The target was the PF03932 family protein CutC.

Target sequence: MKKLEIACFTNASIQIAFENGADRIELCDQMEVGGTTPSIEMVKFASKFNIPKYIMIRPRGGNFIYSDVEFQIMKKSILEFKNQNINGFVFGLLTEDFQVDIAKNKELIQLAHPLPCTFHRAFDQVIEVQQALEDCISCGFENILTSGTKKTALEGKEFIKDLIQQANNRIIIMPGGGVRSSNIEELNSFVNSNWYHSAAITDGYEIANTEEIQNLKQKLHA

Starting minibinder sequence: ETFWERNARILARILREFRRRFVRERGGRLTRAERREMLRQMAEIARRLIGNVLKEAAGEQMLDHF

The predicted pose of the binder on its target:
């Protein structure tokens, strides 16, 4: 069956995602900058729910080229959250040349071990997409969250399909970026991924919509 | 160095390195079709980098999870 990850920016979204059949949640703060490392309080709240939990490790909005100080903050966050009841991490570091920063990403993956890691939509900013896929595989990521270098996954579906073929089951390519019940059938019929990512937000507020999650799940199983 | 000067330098370096590698992988000389493909890929690289730079300059969200 095809699986759905819900990005959660609030405690309410965690509960809604769990109650409505999300297969995994991603915990984030600061929706206005696309997600940053959540508070320990949010992570502890999520521990009440029996659902796999991936934690965003992103110390600030903006670009994905981090100073040594910022990198140390990311390492400390991983160490802090490993001791909580969580199941994985989400991050993505680039060089100033917009390539995957292999050394830094590998270091964080080793620190997270044995928990799996997702490379987030920083992937959509790389200049050599096919090489970045190989770089993420060599780092040891479980998943890549991508919109196929376009604003939305639907717009990027041709790149996403090519990435799935190149990955050849070595890494999961998870479409994200504007994924909604209104477009997921077309997207899935074209790319045929096993995992999809959505915030399931329908009204500009930070809370995932119950009916939207239900519709996403229904359409992935139709 | 200003934000714009830094990003112009980065773009120039990226395109130069891509062109050099593309030509080298094809024996040092390109057919007309190969040159067209190189230029197409360079334009796509530039489009992506310029788009990222403009988003940052405008204060736009660099990571869109929606």
């Amino acid at each position: 069956m095809k699986k759905l990850e819900i990005a959660c920016f609030t405690n309410a979204s965690i509960q809604i995602a769990f109650e409505n059949g999300a297969d995994r949640i991603e915990l984030c703060d600061q929706m206005e900058v696309g997600g940053t490392t959540p508070s320990i309080e949010m992570v502890k709240f999520a521990s009440k729910f029996n659902i796999p939990k991936y934690i965003m490790i992103r110390p600030r909005g903006g670009n994905f080229i981090y100073s040594d100080v910022e990198f140390q903050i990311m390492k400390k966050s991983i160490l802090e959250f490993k001791n909580q009841n969580i199941n994985g991490f989400v991050f993505g570091l680039l060089t100033e040349d917009f390539q995957v920063d292999i050394a830094k990403n590998k270091e964080l993956i080793q620190l997270a071990h044995p928990l799996p890691c997702t490379f987030h939509r920083a992937f959509d900013q790389v200049i050599e997409v096919q090489q970045a896929l190989e770089d993420c595989i060599s780092c040891g990521f479980e998943n890549i969250l991508t919109s196929g270098t376009k604003k939305t996954a639907l717009e990027g579906k041709e790149f996403i399909k090519d990435l799935i073929q190149q990955a050849n089951n070595r890494i999961i390519i998870m479409p994200g970026g504007g994924v909604r019940s209104s477009n997921i059938e077309e997207l899935n019929s074209f790319v045929n991924s096993n995992w999809y990512h959505s915030a399931a937000i329908t009204d500009g507020y930070e809370i995932a919509n119950t009916e939207e999650i239900q519709n996403l799940k229904q359409k992935l199983h139709a | 160095e200003t934000f714009w000067e830094r990003n112009a330098r980065i773009l120039a370096r990226i395109l130069r390195e891509f062109r050099r590698r593309f030509v080298r992988e094809r024996g040092g000389r390109l057919t007309r079709a190969e040159r067209r493909e190189m230029l197409r890929q360079m334009a796509e690289i530039a489009r992506r980098l310029i788009g990222n730079v403009l988003k940052e300059a405008a204060g736009e969200q660099m990571l869109d999870h929606f």

All structures and binding effects described here were computed rather than measured.

The first mutant, Asp64Ala, changed a residue in the binder's C-terminal loop whose backbone hydrogen-bonded to target Arg121. The predicted outcome was a gain over the starting design, and this mutant became the template for further mutations. Ala64 made backbone-to-backbone hydrogen bonds with target Gly34 and Arg121 and rested against Met56, Arg58 and His120, while binder Met62 and His65 also picked up contacts. A small, uncharged side chain probably let the loop settle closer.

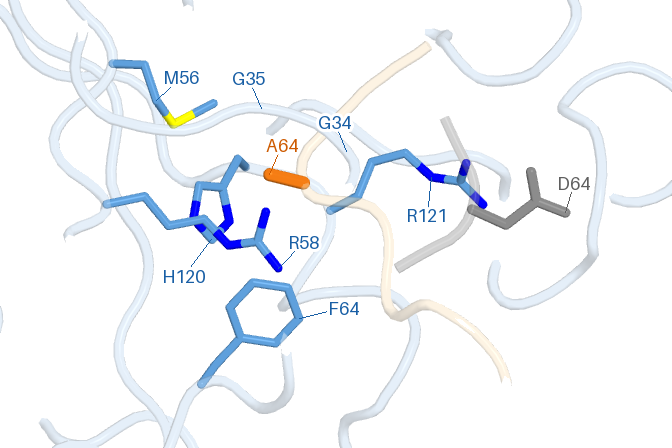
Asp64Ala, with the old binder laid onto the new pose, showing the old side chain in gray, the new in orange and target residues, including Gly34, Met56 and Arg121, in blue. In every panel, a dashed line is a polar contact in that particular model; some don't hold up in repeat predictions, and the text doesn't count them.

Glu17Tyr/Arg21Tyr altered the binder's first helix, where Glu17 lay near the like-charged target Asp97 and Arg21 formed a salt bridge with target Glu128. The modelled hold loosened greatly, and the binder could not be placed reliably. Losing the salt bridge may have mattered, as may the bulk of the rings, but their effects could not be separated.

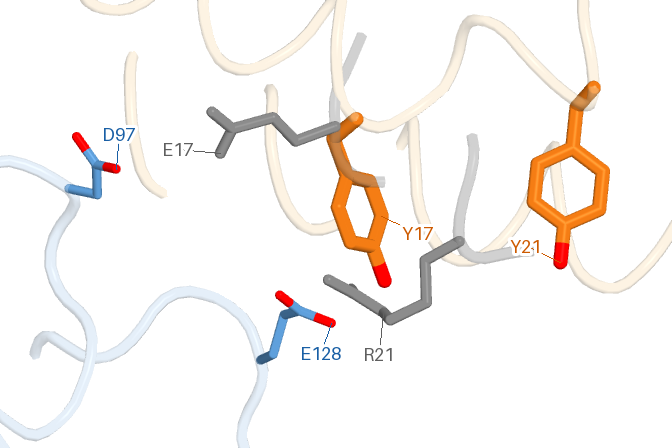
Glu17Tyr/Arg21Tyr laid onto the template's pose, beside target Asp97 and Glu128.

Arg48Glu/Gln61Asp replaced a second-helix arginine that touched target Ile127 and hydrogen-bonded to Thr149, along with a loop glutamine lying against target Val33. When the pair was introduced, predicted binding was severely weakened. No dependable pose emerged, though added negative charge plausibly suited neither site, with target Glu128 and Glu32 next in sequence to the old partners.

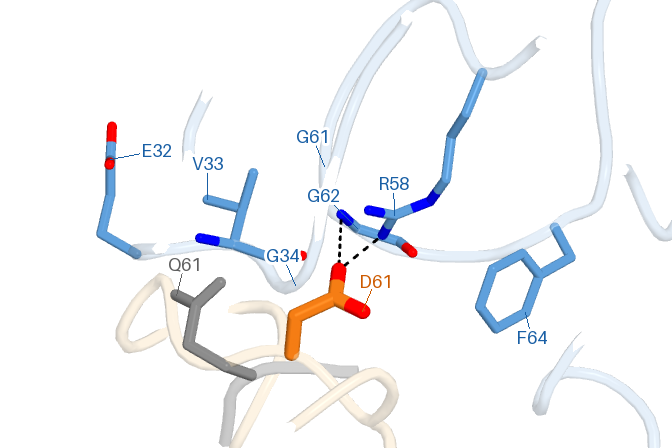
Gln61Asp among target residues including Glu32, Val33 and Arg58.

Ile14Ala shortened a first-helix side chain that packed against target Asp97 and Ile127. The prediction was that binding would improve greatly, and the mutation joined the template. Ala14 only grazed those residues, binder Phe18 gained contact with target Glu128, and binder Arg13 lost its salt bridge to Asp97. The branched isoleucine may have crowded the interface, so that trimming it let the helix sit more comfortably.

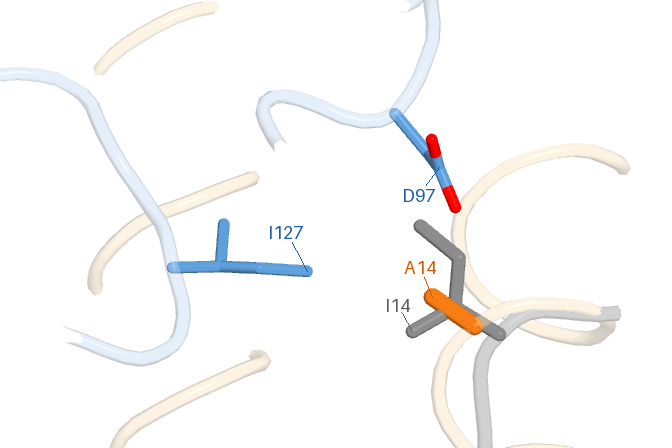
Ile14Ala opposite target Asp97 and Ile127.

Leu49Arg/Asn52Asp changed the second helix, where Leu49 lay against target Phe98 and Ile127, and Asn52 touched target Phe98 and Gln125 and hydrogen-bonded to the latter's backbone. These mutations badly undermined the computed interaction, leaving no trustworthy pose. Burying charges beside the Phe98 ring was a likely cost, although either mutation could have been responsible.

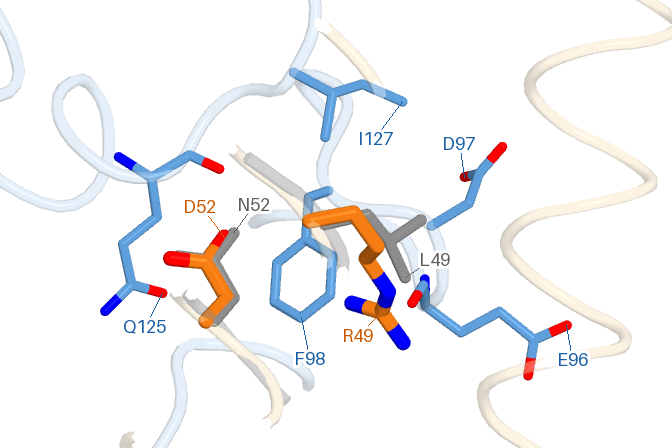
Leu49Arg/Asn52Asp laid onto the template's pose, near target Phe98, Gln125 and Ile127.

Leu63Phe/Phe66Trp enlarged two loop residues, of which Leu63 touched target Gly34, and Phe66 target Phe9, Met31 and Ala199. Predicted binding was about the same as the template's, and the pair was not kept. Phe63 additionally reached target Phe64 and Arg121, and Trp66 traded Met31 for Gly34. Binder Leu49 and Met62 lost contacts, perhaps offsetting whatever the larger rings added.

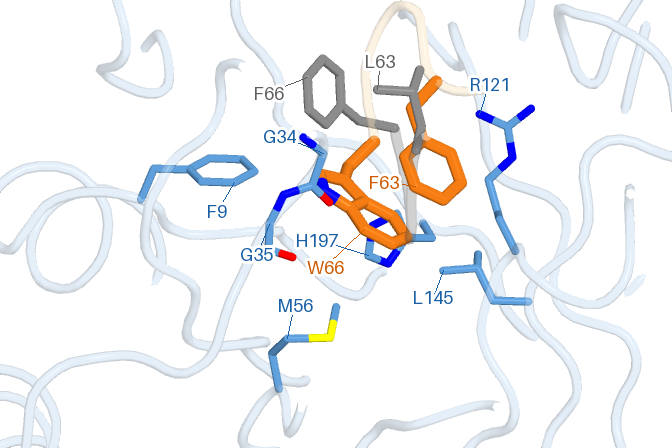
Leu63Phe/Phe66Trp with target residues including Phe9, Gly34 and Arg121.

Ile45Leu moved the branch point of a second-helix side chain resting on target Ile127 and Glu128. Against the template, the predicted outcome was a loss. Leucine touched the same residues, so the contacts did not explain the difference.

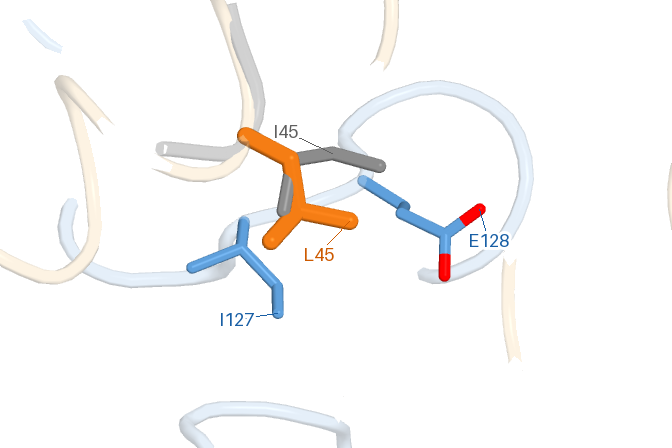
Ile45Leu beside target Ile127 and Glu128.

Arg48Ser removed the long binder side chain that lay along target Ile127 and Thr149 and hydrogen-bonded to the threonine. With this mutation alone, the expected hold on the target loosened sharply, and the pose became uncertain. Serine can form hydrogen bonds, but it presumably lacked both arginine's reach and the aliphatic stem that covered Ile127.

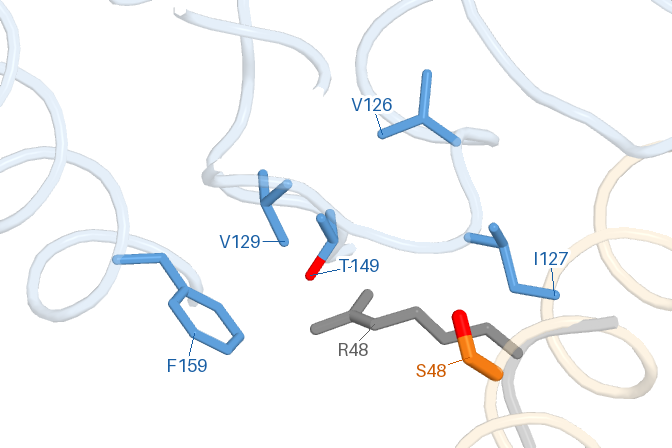
Arg48Ser with target residues including Val126, Ile127 and Thr149.

Phe66Gln put an amide at the binder's C-terminus in place of the ring touching target Phe9, Met31 and Ala199. It left predicted binding essentially unchanged, and the template kept its phenylalanine. Gln66 still met Phe9, hydrogen-bonded to the Met31 backbone and paired its own backbone with that of target Gly178. Polar contacts apparently made up for the lost packing.

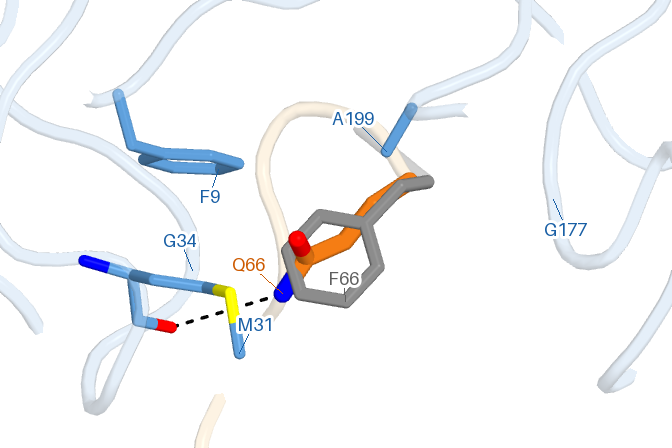
Phe66Gln near target Phe9, Met31 and Ala199.

Glu17Gln neutralized the first-helix carboxylate that sat close to target Asp97. The expectation from the computed complex was that binding would stay about the same, and the template stood. Gln17 scarcely reached Asp97, and the result suggested that the original repulsion had cost little.

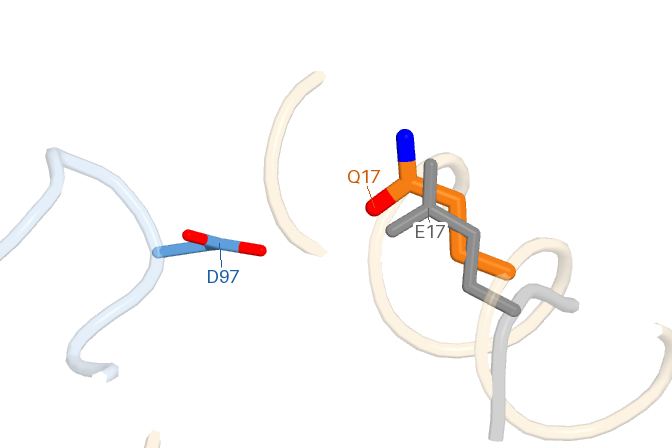
Glu17Gln beside target Asp97.

Asn52Leu substituted a similarly sized hydrocarbon for the binder amide that packed on target Phe98 and Gln125 and bonded to the Gln125 backbone. The modelled interaction was heavily undermined. Leu52 kept the packing but could not make the hydrogen bond. Binder Arg13 and Arg48 found new polar contacts, yet Arg6 and Ile10 lost target Glu96, and Phe18 lost target Glu128. The asparagine's bond may therefore have helped hold both helices in register.

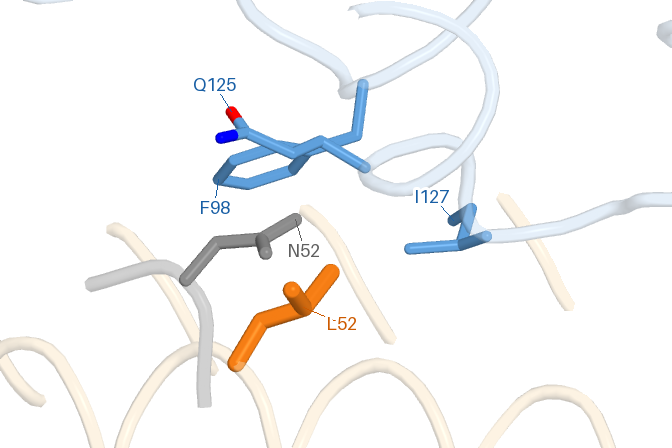
Asn52Leu against target Phe98, Gln125 and Ile127.

Arg6His/Leu63Ser changed a first-helix arginine salt-bridged to target Glu96 and the loop leucine touching target Gly34. The prediction showed little difference from the template, and neither mutation was retained. His6 hydrogen-bonded to Glu96, Ser63 merely brushed the target, and neighboring loop contacts shifted. Histidine seemed an adequate partner for the glutamate, and the leucine's bulk seemed dispensable.

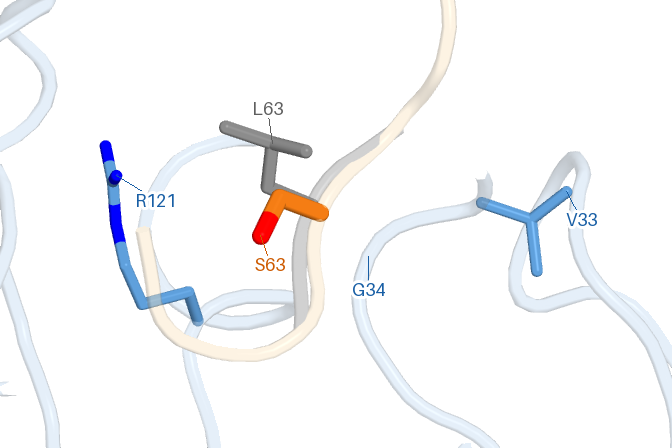
Leu63Ser near target Val33, Gly34 and Arg121.

His65Ile replaced a loop histidine that nestled among target Phe9, Cys28, Met56 and His197 and hydrogen-bonded to Glu26 and the Gly34 backbone. The predicted outcome was a wash, so the template stayed as it was. Ile65 retained Phe9, Cys28 and a backbone bond to Gly34. Losing the Glu26 bond may have been balanced by no longer having to bury a polar ring.

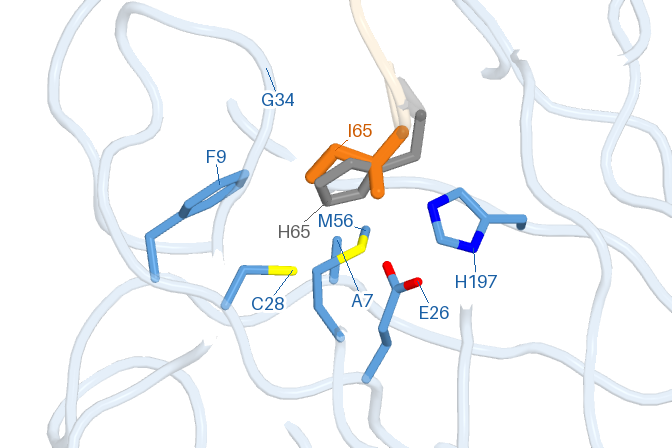
His65Ile among target residues including Phe9, Glu26, Cys28 and His197.

Asn52Glu lengthened and charged the binder residue that met target Phe98 and the Gln125 backbone. The computed hold loosened drastically, with no reliable pose to inspect. Like leucine and aspartate, glutamate normally cannot donate a side-chain hydrogen bond, so a need for asparagine's amide would fit all three substitutions.

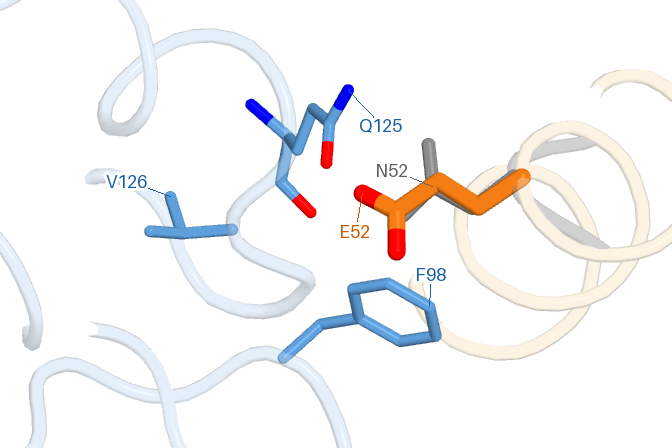
Asn52Glu laid onto the template's pose, beside target Phe98, Gln125 and Val126.

Arg48Asp/Phe66Ser replaced the binder arginine on target Ile127 and Thr149 together with the terminal ring on target Phe9, Met31 and Ala199. Introducing the pair greatly weakened predicted binding and left the binder's placement unresolved. Arg48Asp was the likelier cause, since losing that arginine alone had been very costly while Phe66Gln had been tolerated, but Phe66Ser was not tested separately.

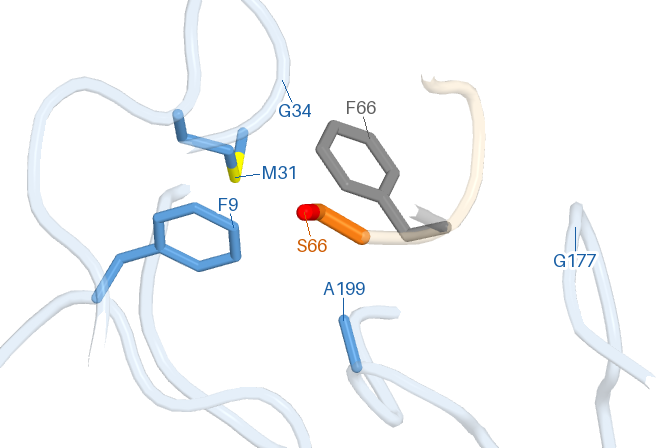
Phe66Ser near target Phe9, Met31 and Ala199.

Ile10Arg placed a positive charge where the first helix packed against target Glu96 and Asp97. Binding was predicted to weaken. Arg10 bonded to the Glu96 backbone and touched target Phe98, but binder Arg6 and Arg13 both lost their salt bridges to Glu96, with Arg13 turning to Asp97. Despite the acidic surface, another arginine seems to have displaced those already paired with it.

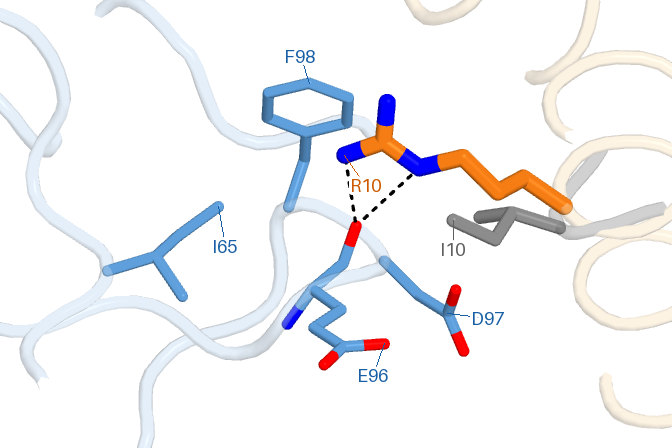
Ile10Arg with target Ile65, Glu96, Asp97 and Phe98.

Leu49Phe/His65Gln changed the second-helix leucine on target Phe98 and Ile127 and the loop histidine bonded to target Glu26 and Gly34. The modelled interaction was reinforced, and both mutations were kept. Phe49 lay against target Asp97 and Phe98. Gln65 packed on target Phe9, Cys28 and Met56, hydrogen-bonded to Glu26 and His197, and bonded through its backbone to Gly34 and Arg121. Binder Ala14 and Ala64 also gained packing, on target Asp97 and Phe64 respectively. Aromatic contact, a richer hydrogen-bond network or both could have helped, as neither mutation was tried alone.

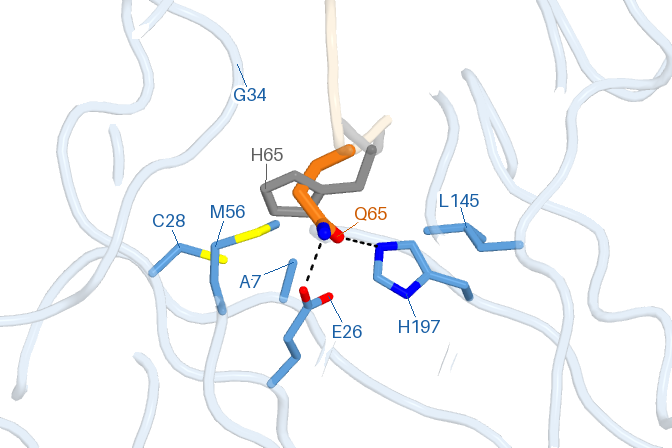
His65Gln among target residues including Glu26, Gly34, Met56 and His197.

The best design of the series was thus Ile14Ala/Leu49Phe/Asp64Ala/His65Gln, which had a confidently modelled interface and was predicted to bind far better than the start.

Final sequence: ETFWERNARILARALREFRRRFVRERGGRLTRAERREMLRQMAEIARRFIGNVLKEAAGEQMLAQF

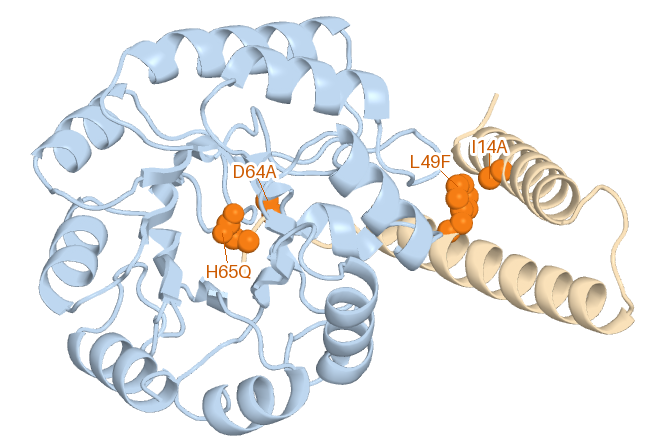
The whole final complex, with the target in pale blue, the binder in pale orange and the side chains that differ from the start as orange spheres.

Taken together, the predictions favored a binder anchored by its second helix, with Arg48 reaching target Ile127 and Thr149 and Asn52 bonding to the target's Gln125 backbone. Every mutant that replaced either fared far worse. Nearby, they preferred isoleucine to leucine at binder position 45 and favored a hydrophobic residue at 49 against target Phe98, with phenylalanine supported only in combination with Gln65. On the first helix, they favored a small residue at 14, isoleucine over arginine at 10, and polar partners for the target's acids, with Arg6 and Arg13 facing Glu96 and Arg21 facing Glu128.

In the binder's loop, the predictions favored alanine at 64, its backbone bonded to target Gly34 and Arg121. Glutamine at 65 suited target Glu26 and His197, although isoleucine was tolerated, and positions 63 and 66 accepted both aromatic and polar side chains. They argued against shortening Arg48, removing the amide at 52, crowding the first helix with bulk or another arginine, and introducing acidic side chains at 48 or 52 or, less certainly, a charge at 49.